Engineer: The target is a PH domain-containing protein from Cytophagales: MEKRWVDKIYTFLVDAEGQPVSKKFDLDKNVKVVHGIVMSSDKPNLLFYRGSQRIELSGEELYPEDFESKMFMSGLAVPPDQKYKSLGNGVVAGNGELKIQFKDTHNPNAAFSAYKVIIGLLCEMK

The starting antibody Fv, with heavy (HC) and light (LC) chains each numbered sequentially, is: VH: EVQLQQPGPVLVKPGASVRMSCKASGYTFTDHPMNWVKQSHGKSLEWIGIINTINGETKYNQKFKGKATLTVDTSSSTAYMELNSLTSEDSAVYYCTRSILVNGLYYSLDYWGQGTSVTVSS VL: DVVLTQTPLSLPVNIGDQASISCKSTKSVVSRTGYNGLDWYLQKPGQSPQLLIYLASNRYSGVPDRFSGSGSGTDFTLKISRVEAEDLGVYYCFQTYYIPTFGSGTKLEIK

Predicted complex (target, then binder):
Amino acid sequence: MEKRWVDKIYTFLVDAEGQPVSKKFDLDKNVKVVHGIVMSSDKPNLLFYRGSQRIELSGEELYPEDFESKMFMSGLAVPPDQKYKSLGNGVVAGNGELKIQFKDTHNPNAAFSAYKVIIGLLCEMK
Amino acid sequence: EVQLQQPGPVLVKPGASVRMSCKASGYTFTDHPMNWVKQSHGKSLEWIGIINTINGETKYNQKFKGKATLTVDTSSSTAYMELNSLTSEDSAVYYCTRSILVNGLYYSLDYWGQGTSVTVSS
Amino acid sequence: DVVLTQTPLSLPVNIGDQASISCKSTKSVVSRTGYNGLDWYLQKPGQSPQLLIYLASNRYSGVPDRFSGSGSGTDFTLKISRVEAEDLGVYYCFQTYYIPTFGSGTKLEIK
């Protein structure tokens, strides 16, 4: 049978300069494997210059603290199916938990204003 | 209020170049990529390309590579397009239009300039 | 390259009529996760285009609910349930799944 693919979108607001943001999201229990990750924002330049985070998925640290958000952002006019950064063979959903420890860091190229961080997971459903 | 101001009509000779501006106001210029669109004969629309308004990275429609050059001046909140080696086929209305994120992965074109009419005549 | 073909090229209607505009794509513009990278724009006479519908079926802010979009993959439809005078103009579909392209256009005009 063909794999069933779903975008899972998780969002949080960064509304104070330099404050850390800790978020925990429960994955849909029908998620089997997470194959890709992408980050975006309503203010992409702020995320690009200011954002970093630790990412843990289902008890496994995928990316350590201070991993720069821009590494997950897509280029201009990239087809939607090509926007995700691959997680290789995928991460089994396990306990179904996405943990984010996000940090906004001062950057002279992007003055702070409140911005929304968007995390997309490319999910294979059971 | 979001506005994209473009200059009025220009008349140019074949073989010349023209550079047109798109001055943004009412939003943070660097938050949104800028697109350019050609409209021939008041009907057909063609996407020319897109530019990242902070770092100047571009992506072009293959048809317009070598014809159009997109740049930005972030300090003045202005995007520019230059068309070179003009021919009568370049006579058109040219719009700038900004990208807006409509979902985490997709962009649409929510605000458009009024357009600059370019007429190439000998 | 993706070609978007709209039918009809011209659609004469009376005020209050329902209107239906088709957009057909030479390649599928639906992502593996089910999102259609297709927008609808209206260009009123003497104006620049304005966004009506994004991702095939979502009305942009301020667009009246008489406009609705539907379809998936290669076949898309814009419907206007009750045409009003301010709806006159040329309607374009637009895909962003590949290098962006516009449809051929459909002129909505009053009989």
């Amino acid at each position: 049978m063909e794999k069933r693919w779903v975008d899972k979108i998780y969002t949080f607001l960064v509304d104070a300069e330099g404050q850390p943001v800790s978020k925990k999201f429960d994955l849909d229990k029908n998620v089997k494997v997470v194959h890709g990750i992408v980050m975006s924002s309503d203010k992409p330049n702020l995320l690009f210059y200011r954002g970093s985070q630790r990412i843990e998925l289902s008890g496994e640290e995928l990316y350590p603290e201070d991993f720069e958000s821009k590494m997950f952002m897509s280029g201009l006019a990239v087809p939607p199916d090509q926007k995700y950064k691959s997680l290789g063979n995928g991460v089994v959903a396990g306990n179904g938990e996405l943990k984010i420890q996000f940090k906004d860091t001062h950057n002279p190229n992007a003055a702070f204003s409140a911005y929304k961080v968007i995390i997309g997971l490319l999910c294979e459903m059971k | 209020e979001v506005q994209l101001q473009q200059p009025g009509p220009v008349l140019v000779k074949p073989g010349a170049s023209v550079r047109m501006s798109c001055k943004a106001s009412g939003y943070t210029f660097t938050d949104h990529p800028m697109n350019w669109v050609k409209q021939s004969h008041g009907k057909s629309l063609e996407w020319i390309g897109i530019i990242n308004t902070i770092n100047g990275e571009t992506k072009y429609n293959q048809k317009f590579k070598g014809k159009a050059t997109l740049t930005v001046d972030t300090s003045s909140s202005t995007a520019y397009m230059e068309l070179n080696s003009l021919t009568s086929e370049d006579s058109a209305v040219y719009y700038c239009t900004r990208s807006i994120l409509v979902n985490g992965l997709y962009y649409s074109l929510d605000y458009w300039g009024q357009g600059t009419s370019v007429t190439v005549s000998s | 390259d993706v070609v978007l073909t709209q039918t009809p090229l011209s659609l004469p209607v009376n005020i209050g009529d329902q209107a239906s505009i088709s957009c057909k794509s030479t390649k599928s513009v639906v992502s593996r996760t089910g999102y259609n990278g297709l927008d609808w724009y209206l260009q009123k006479p003497g104006q620049s285009p304005q966004l009506l519908i994004y991702l095939a079926s979502n009305r942009y802010s301020g667009v009246p609910d008489r406009f609705s979009g539907s379809g998936s993959g290669t076949d898309f439809t814009l419907k206007i349930s009750r045409v009003e005078a301010e709806d006159l103009g040329v309607y374009y579909c637009f895909q962003t799944y590949y290098i962006p392209t516009f449809g051929s256009g459909t002129k909505l005009e009053i009989k």

Analyst: Every structure and binding outcome here is predicted by computation, and none is measured.

Engineer: What happens with HC Leu105→Val and HC Tyr107→Lys together, both in CDR-H3?

Analyst: The variant is a poorer predicted binder than the starting design. Leu105 rests against target Asp7 and Tyr84 and forms a backbone hydrogen bond to Lys83, while Tyr107 only grazes target Pro44 and Lys83. After the swaps, no reliable pose emerges. A new lysine might repel Lys83, but neither swap can be singled out.

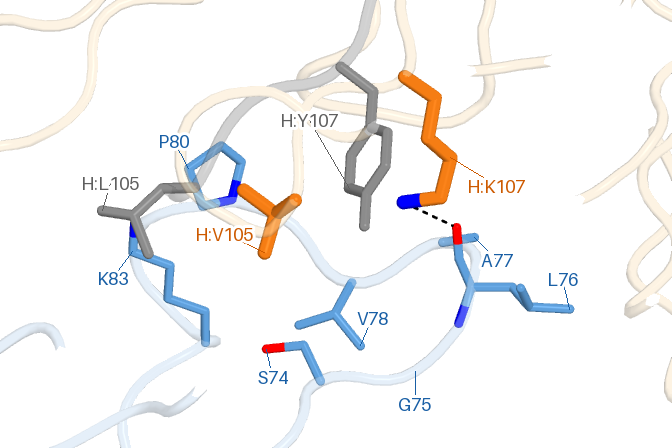
HC Leu105→Val and HC Tyr107→Lys, with old side chains in gray, new ones in orange, and target residues including Leu76, Pro80 and Lys83 in blue. The close-ups each come from a single predicted structure, whose polar contacts are dashed; the discussion ignores those that don't recur across predictions.

Engineer: And HC Leu105→Pro on its own?

Analyst: The predicted effect is strongly negative, and the binder's placement becomes uncertain. Proline lacks an amide hydrogen and restricts the backbone, so it may disrupt the loop shape that supports the hydrogen bond to target Lys83.

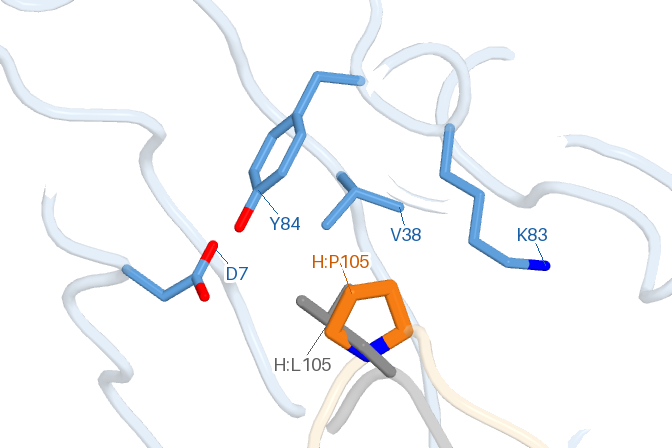
HC Leu105→Pro beside target Asp7, Val38, Lys83 and Tyr84.

Engineer: How does HC Ile50→Arg in CDR-H2 fare?

Analyst: It is a much poorer predicted binder. Ile50 lies against target Leu76, as do HC Pro33, Asn52 and Lys59. Arginine yields no dependable pose, plausibly because a long, charged side chain fits badly around that exposed leucine.

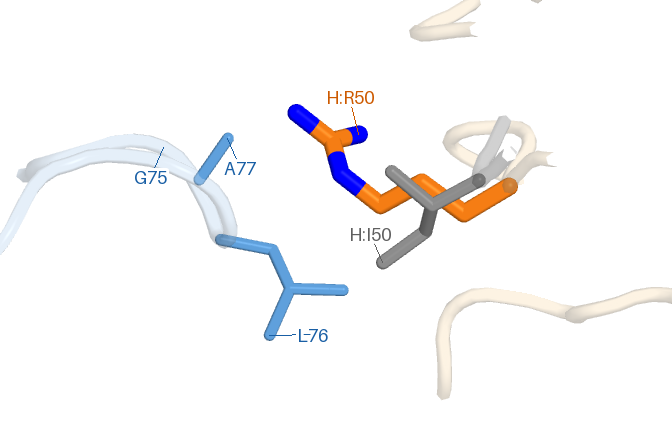
HC Ile50→Arg near target Gly75, Leu76 and Ala77.

Engineer: What about HC Leu101→Gly in CDR-H3?

Analyst: The modelled interface deteriorates sharply. Leu101 merely brushes target Ser41, Asp42 and Ile118, so its contacts don't explain why the glycine variant has no convincing pose. Glycine's flexibility may unsettle the loop.

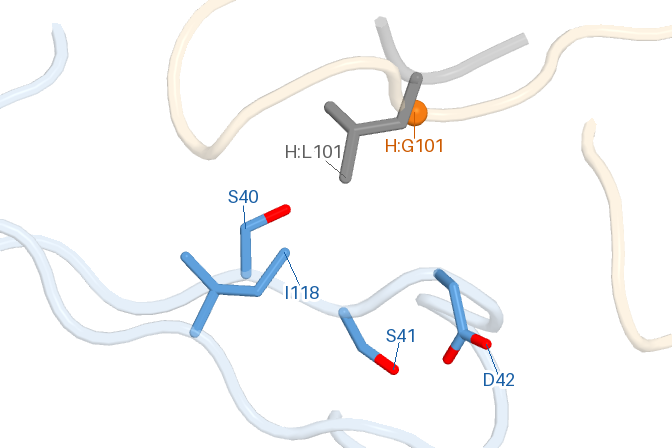
HC Leu101→Gly with target Ser40, Ser41, Asp42 and Ile118.

Engineer: What does HC Tyr107→Asp do?

Analyst: The predicted effect is positive, and this variant becomes the incumbent. Where tyrosine made only glancing contact, aspartate forms a salt bridge with target Lys83. The charge pairing probably explains the gain, and it fits the suspicion that lysine is unwelcome here.

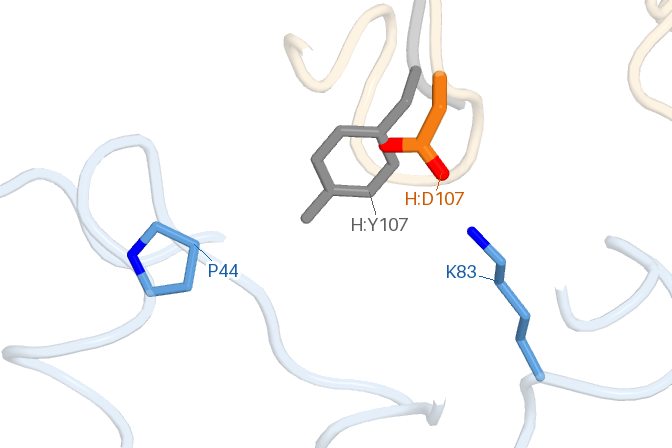
HC Tyr107→Asp with target Pro44 and Lys83.

Engineer: With Asp107 in place, what comes of HC Asn103→Tyr plus HC Leu105→Val?

Analyst: The predicted effect is about neutral, so neither is kept. Asn103 has no stable contact, whereas tyrosine reaches target Ile9. In the incumbent, Leu105 touches target Asp7, Ile9, Val38 and Tyr84. Valine gives up Asp7 and Ile9, adds packing on Pro80 and Lys83, and keeps the backbone hydrogen bond. HC Gly104 loses its own backbone bond to target Ser40. Gains and losses may cancel, but valine is evidently tolerable in this combination.

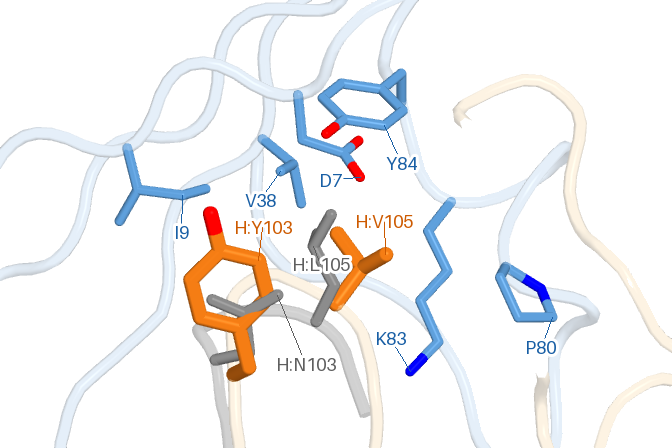
HC Asn103→Tyr and HC Leu105→Val among target Asp7, Ile9, Val38, Pro80, Lys83 and Tyr84.

Engineer: How about HC Ile51→Trp in CDR-H2?

Analyst: That is a poorer predicted binder than the incumbent. Both side chains hardly touch target Leu76, and the changes appear nearby. HC Ile54 gains packing on target Pro44 and a backbone hydrogen bond to Tyr49, while HC Lys59 loses its hydrogen bond to the backbone of target Ala77. The bulky ring may shift the loop, and the added contacts bring no net benefit.

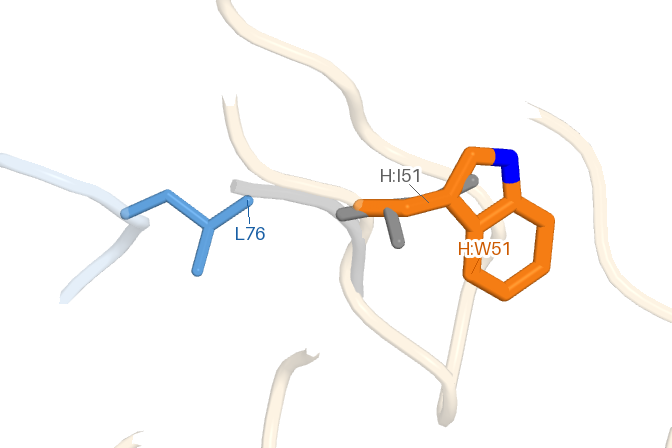
HC Ile51→Trp near target Leu76.

Engineer: What is the effect of HC Leu105→Phe?

Analyst: The modelled interface deteriorates. Phenylalanine touches the same target residues as leucine, Asp7, Ile9, Val38 and Tyr84, and keeps the backbone bond to Lys83. The contacts offer no explanation, though a rigid ring may fit less comfortably than an aliphatic side chain.

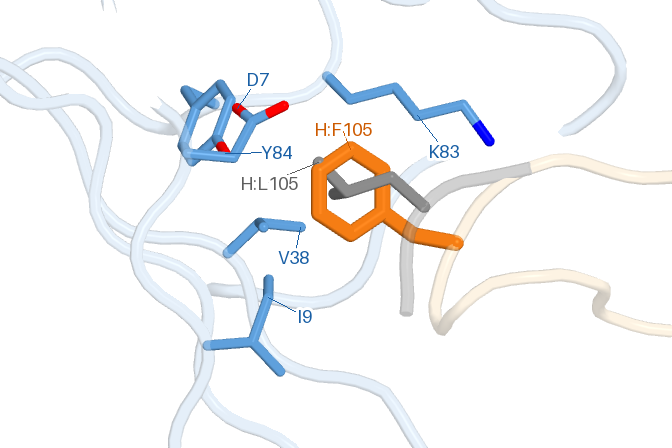
HC Leu105→Phe against target Asp7, Ile9, Val38, Lys83 and Tyr84.

Engineer: On the light chain, what about LC Ser31→Tyr in CDR-L1?

Analyst: The predicted effect is strongly negative. Serine only skims target Asp81, and with tyrosine the complex has no trustworthy pose. Its neighbor LC Arg32 and LC Tyr97 both hydrogen-bond to Asp81, so a large ring may crowd that arrangement.

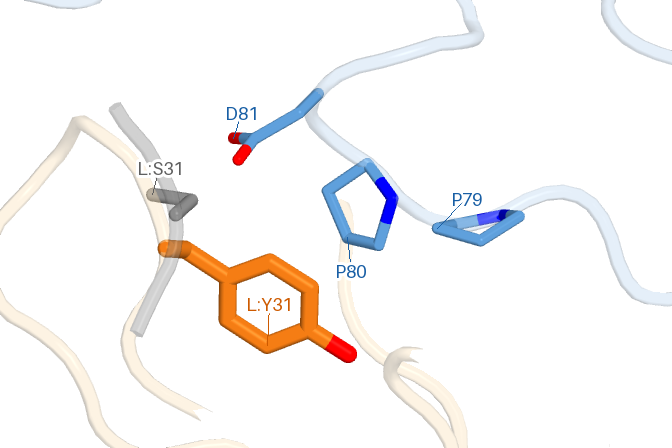
LC Ser31→Tyr beside target Pro79, Pro80 and Asp81.

Engineer: And HC Asp31→Asn in CDR-H1?

Analyst: The modelled interface is about as good as before, and the incumbent stays. Aspartate lies against target Lys43 without a salt bridge. Asparagine keeps that contact and adds Pro44, while HC Leu105 loses touch with target Val38. The negative charge seems to contribute little.

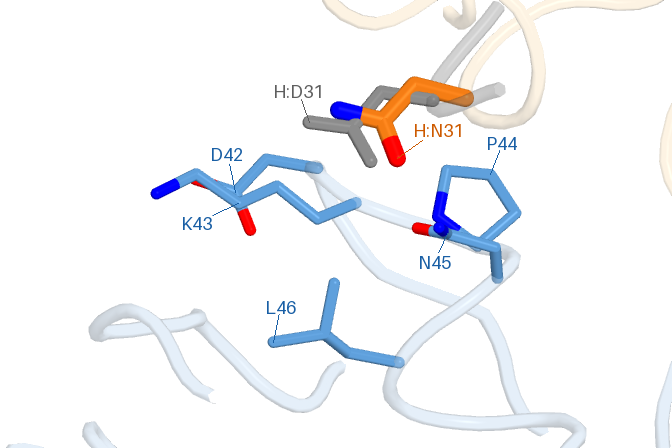
HC Asp31→Asn near target Asp42, Lys43, Pro44 and Asn45.

Engineer: What follows from HC Gly104→Phe in CDR-H3?

Analyst: The modelled interface improves, making this the new incumbent. Glycine offers just a backbone hydrogen bond to target Ser40. Phenylalanine spreads over target Asp7, Ile9, Val38, Tyr84 and Gly120, a largely nonpolar patch where the glycine probably leaves room for a ring. HC Leu105 cedes Asp7 and Ile9 and packs against Lys83 instead. HC Asp107 loses its salt bridge, so the new packing appears to outweigh that loss.

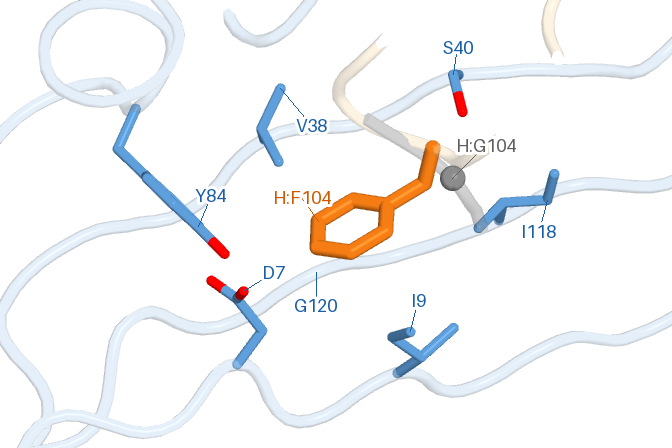
HC Gly104→Phe with target Asp7, Ile9, Val38, Ser40, Tyr84, Ile118 and Gly120.

Engineer: Carrying Phe104 and Asp107 forward, how does HC Asp31→Phe do?

Analyst: It is a comparable predicted binder and is not adopted. Aspartate now touches target Lys43 and Pro44, and phenylalanine extends to Asn45 as well. With acid, amide and ring all faring alike, this position seems indifferent to side-chain chemistry.

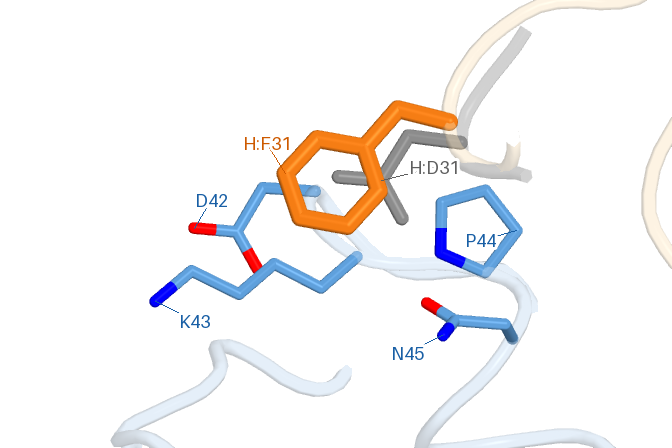
HC Asp31→Phe near target Asp42, Lys43, Pro44 and Asn45.

Engineer: And HC Leu101→Asp?

Analyst: The predicted effect is roughly neutral, leaving the incumbent in place. Leucine's faint contacts with target Ser40, Ser41 and Ile118 disappear, and HC Phe104 loses contact with target Tyr84. Hydrophobicity therefore seems unnecessary here. The earlier glycine result may reflect backbone freedom, although that swap was made in a different background.

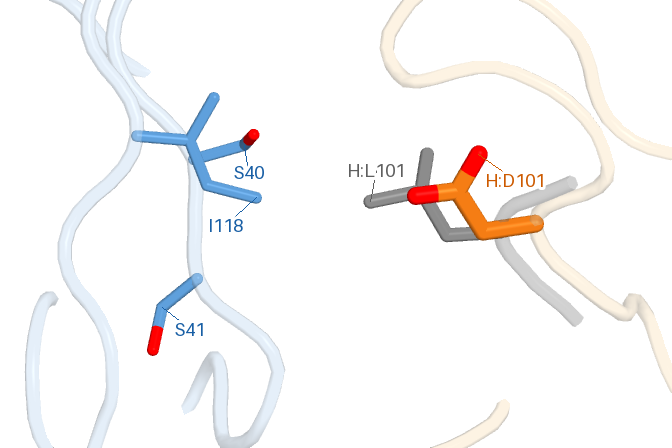
HC Leu101→Asp with target Ser40, Ser41 and Ile118.

Engineer: What about HC Tyr106→Phe in CDR-H3 together with LC Arg32→Val in CDR-L1?

Analyst: The variant is a better predicted binder, and both swaps are kept. At HC 106, either ring sits on target Pro80. LC Arg32 packs against target Trp5, Asp81 and Leu122, with hydrogen bonds and a salt bridge to Asp81. Valine retains the Trp5 and Asp81 packing and its own backbone hydrogen bond, but loses the rest. HC Leu105 gains target Pro80, while HC Lys59 loses its Leu76 contact and its bond to Ala77. A compact nonpolar group may suit Trp5, but the two swaps cannot be credited separately.

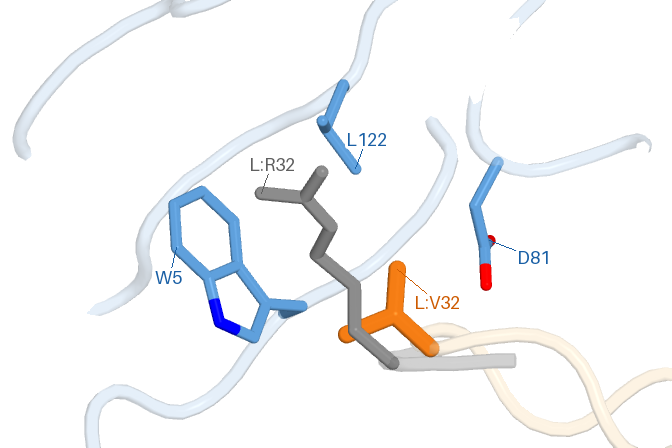
LC Arg32→Val beside target Trp5, Asp81 and Leu122.

Engineer: Which design comes out best overall?

Analyst: That one, with HC Gly104→Phe, HC Tyr106→Phe, HC Tyr107→Asp and LC Arg32→Val. It is a far better predicted binder than the start, and its interface is modelled with confidence. Its sequence is: VH: EVQLQQPGPVLVKPGASVRMSCKASGYTFTDHPMNWVKQSHGKSLEWIGIINTINGETKYNQKFKGKATLTVDTSSSTAYMELNSLTSEDSAVYYCTRSILVNFLFDSLDYWGQGTSVTVSS VL: DVVLTQTPLSLPVNIGDQASISCKSTKSVVSVTGYNGLDWYLQKPGQSPQLLIYLASNRYSGVPDRFSGSGSGTDFTLKISRVEAEDLGVYYCFQTYYIPTFGSGTKLEIK

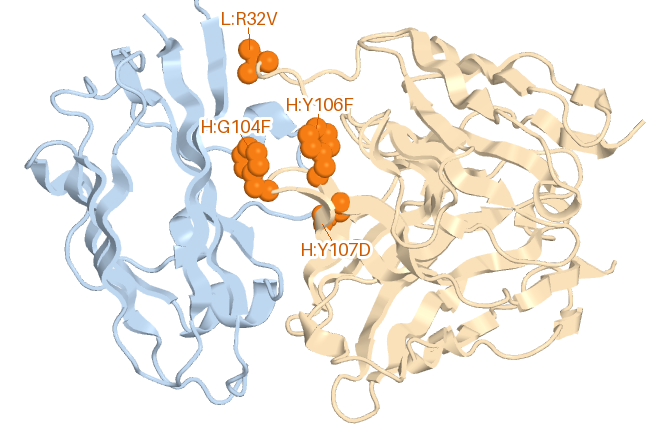
The whole final complex, with the target in pale blue, the binder in pale orange and the side chains that differ from the start as orange spheres.

Engineer: So what does this target want from a binder?

Analyst: The predictions favor an aromatic ring at HC 104, covering target Asp7, Ile9, Val38 and Gly120, with the backbone bond to Ser40 present in the final model. They favor an aliphatic residue such as leucine at HC 105, against target Pro80, Lys83 and Tyr84, and either ring tried at HC 106 packs on Pro80. Aspartate is preferred to tyrosine at HC 107, though its salt bridge does not persist.

In CDR-H2, they favor keeping HC Ile50 and Asn52 around target Leu76, alongside CDR-H1's Pro33, and HC Ile54 against target Asn45 and Tyr49. On the light chain, Thr33 hydrogen-bonds to target Asp7 and Tyr97 to Asp81, while valine suffices at LC 32 without a salt bridge. Several of these positions were never varied, so their support comes from contacts alone.

The predictions disfavor proline or phenylalanine at HC 105, arginine at HC 50, glycine at HC 101, and bulky rings at HC 51 or LC 31. Extra contacts at HC 31 bring no predicted gain.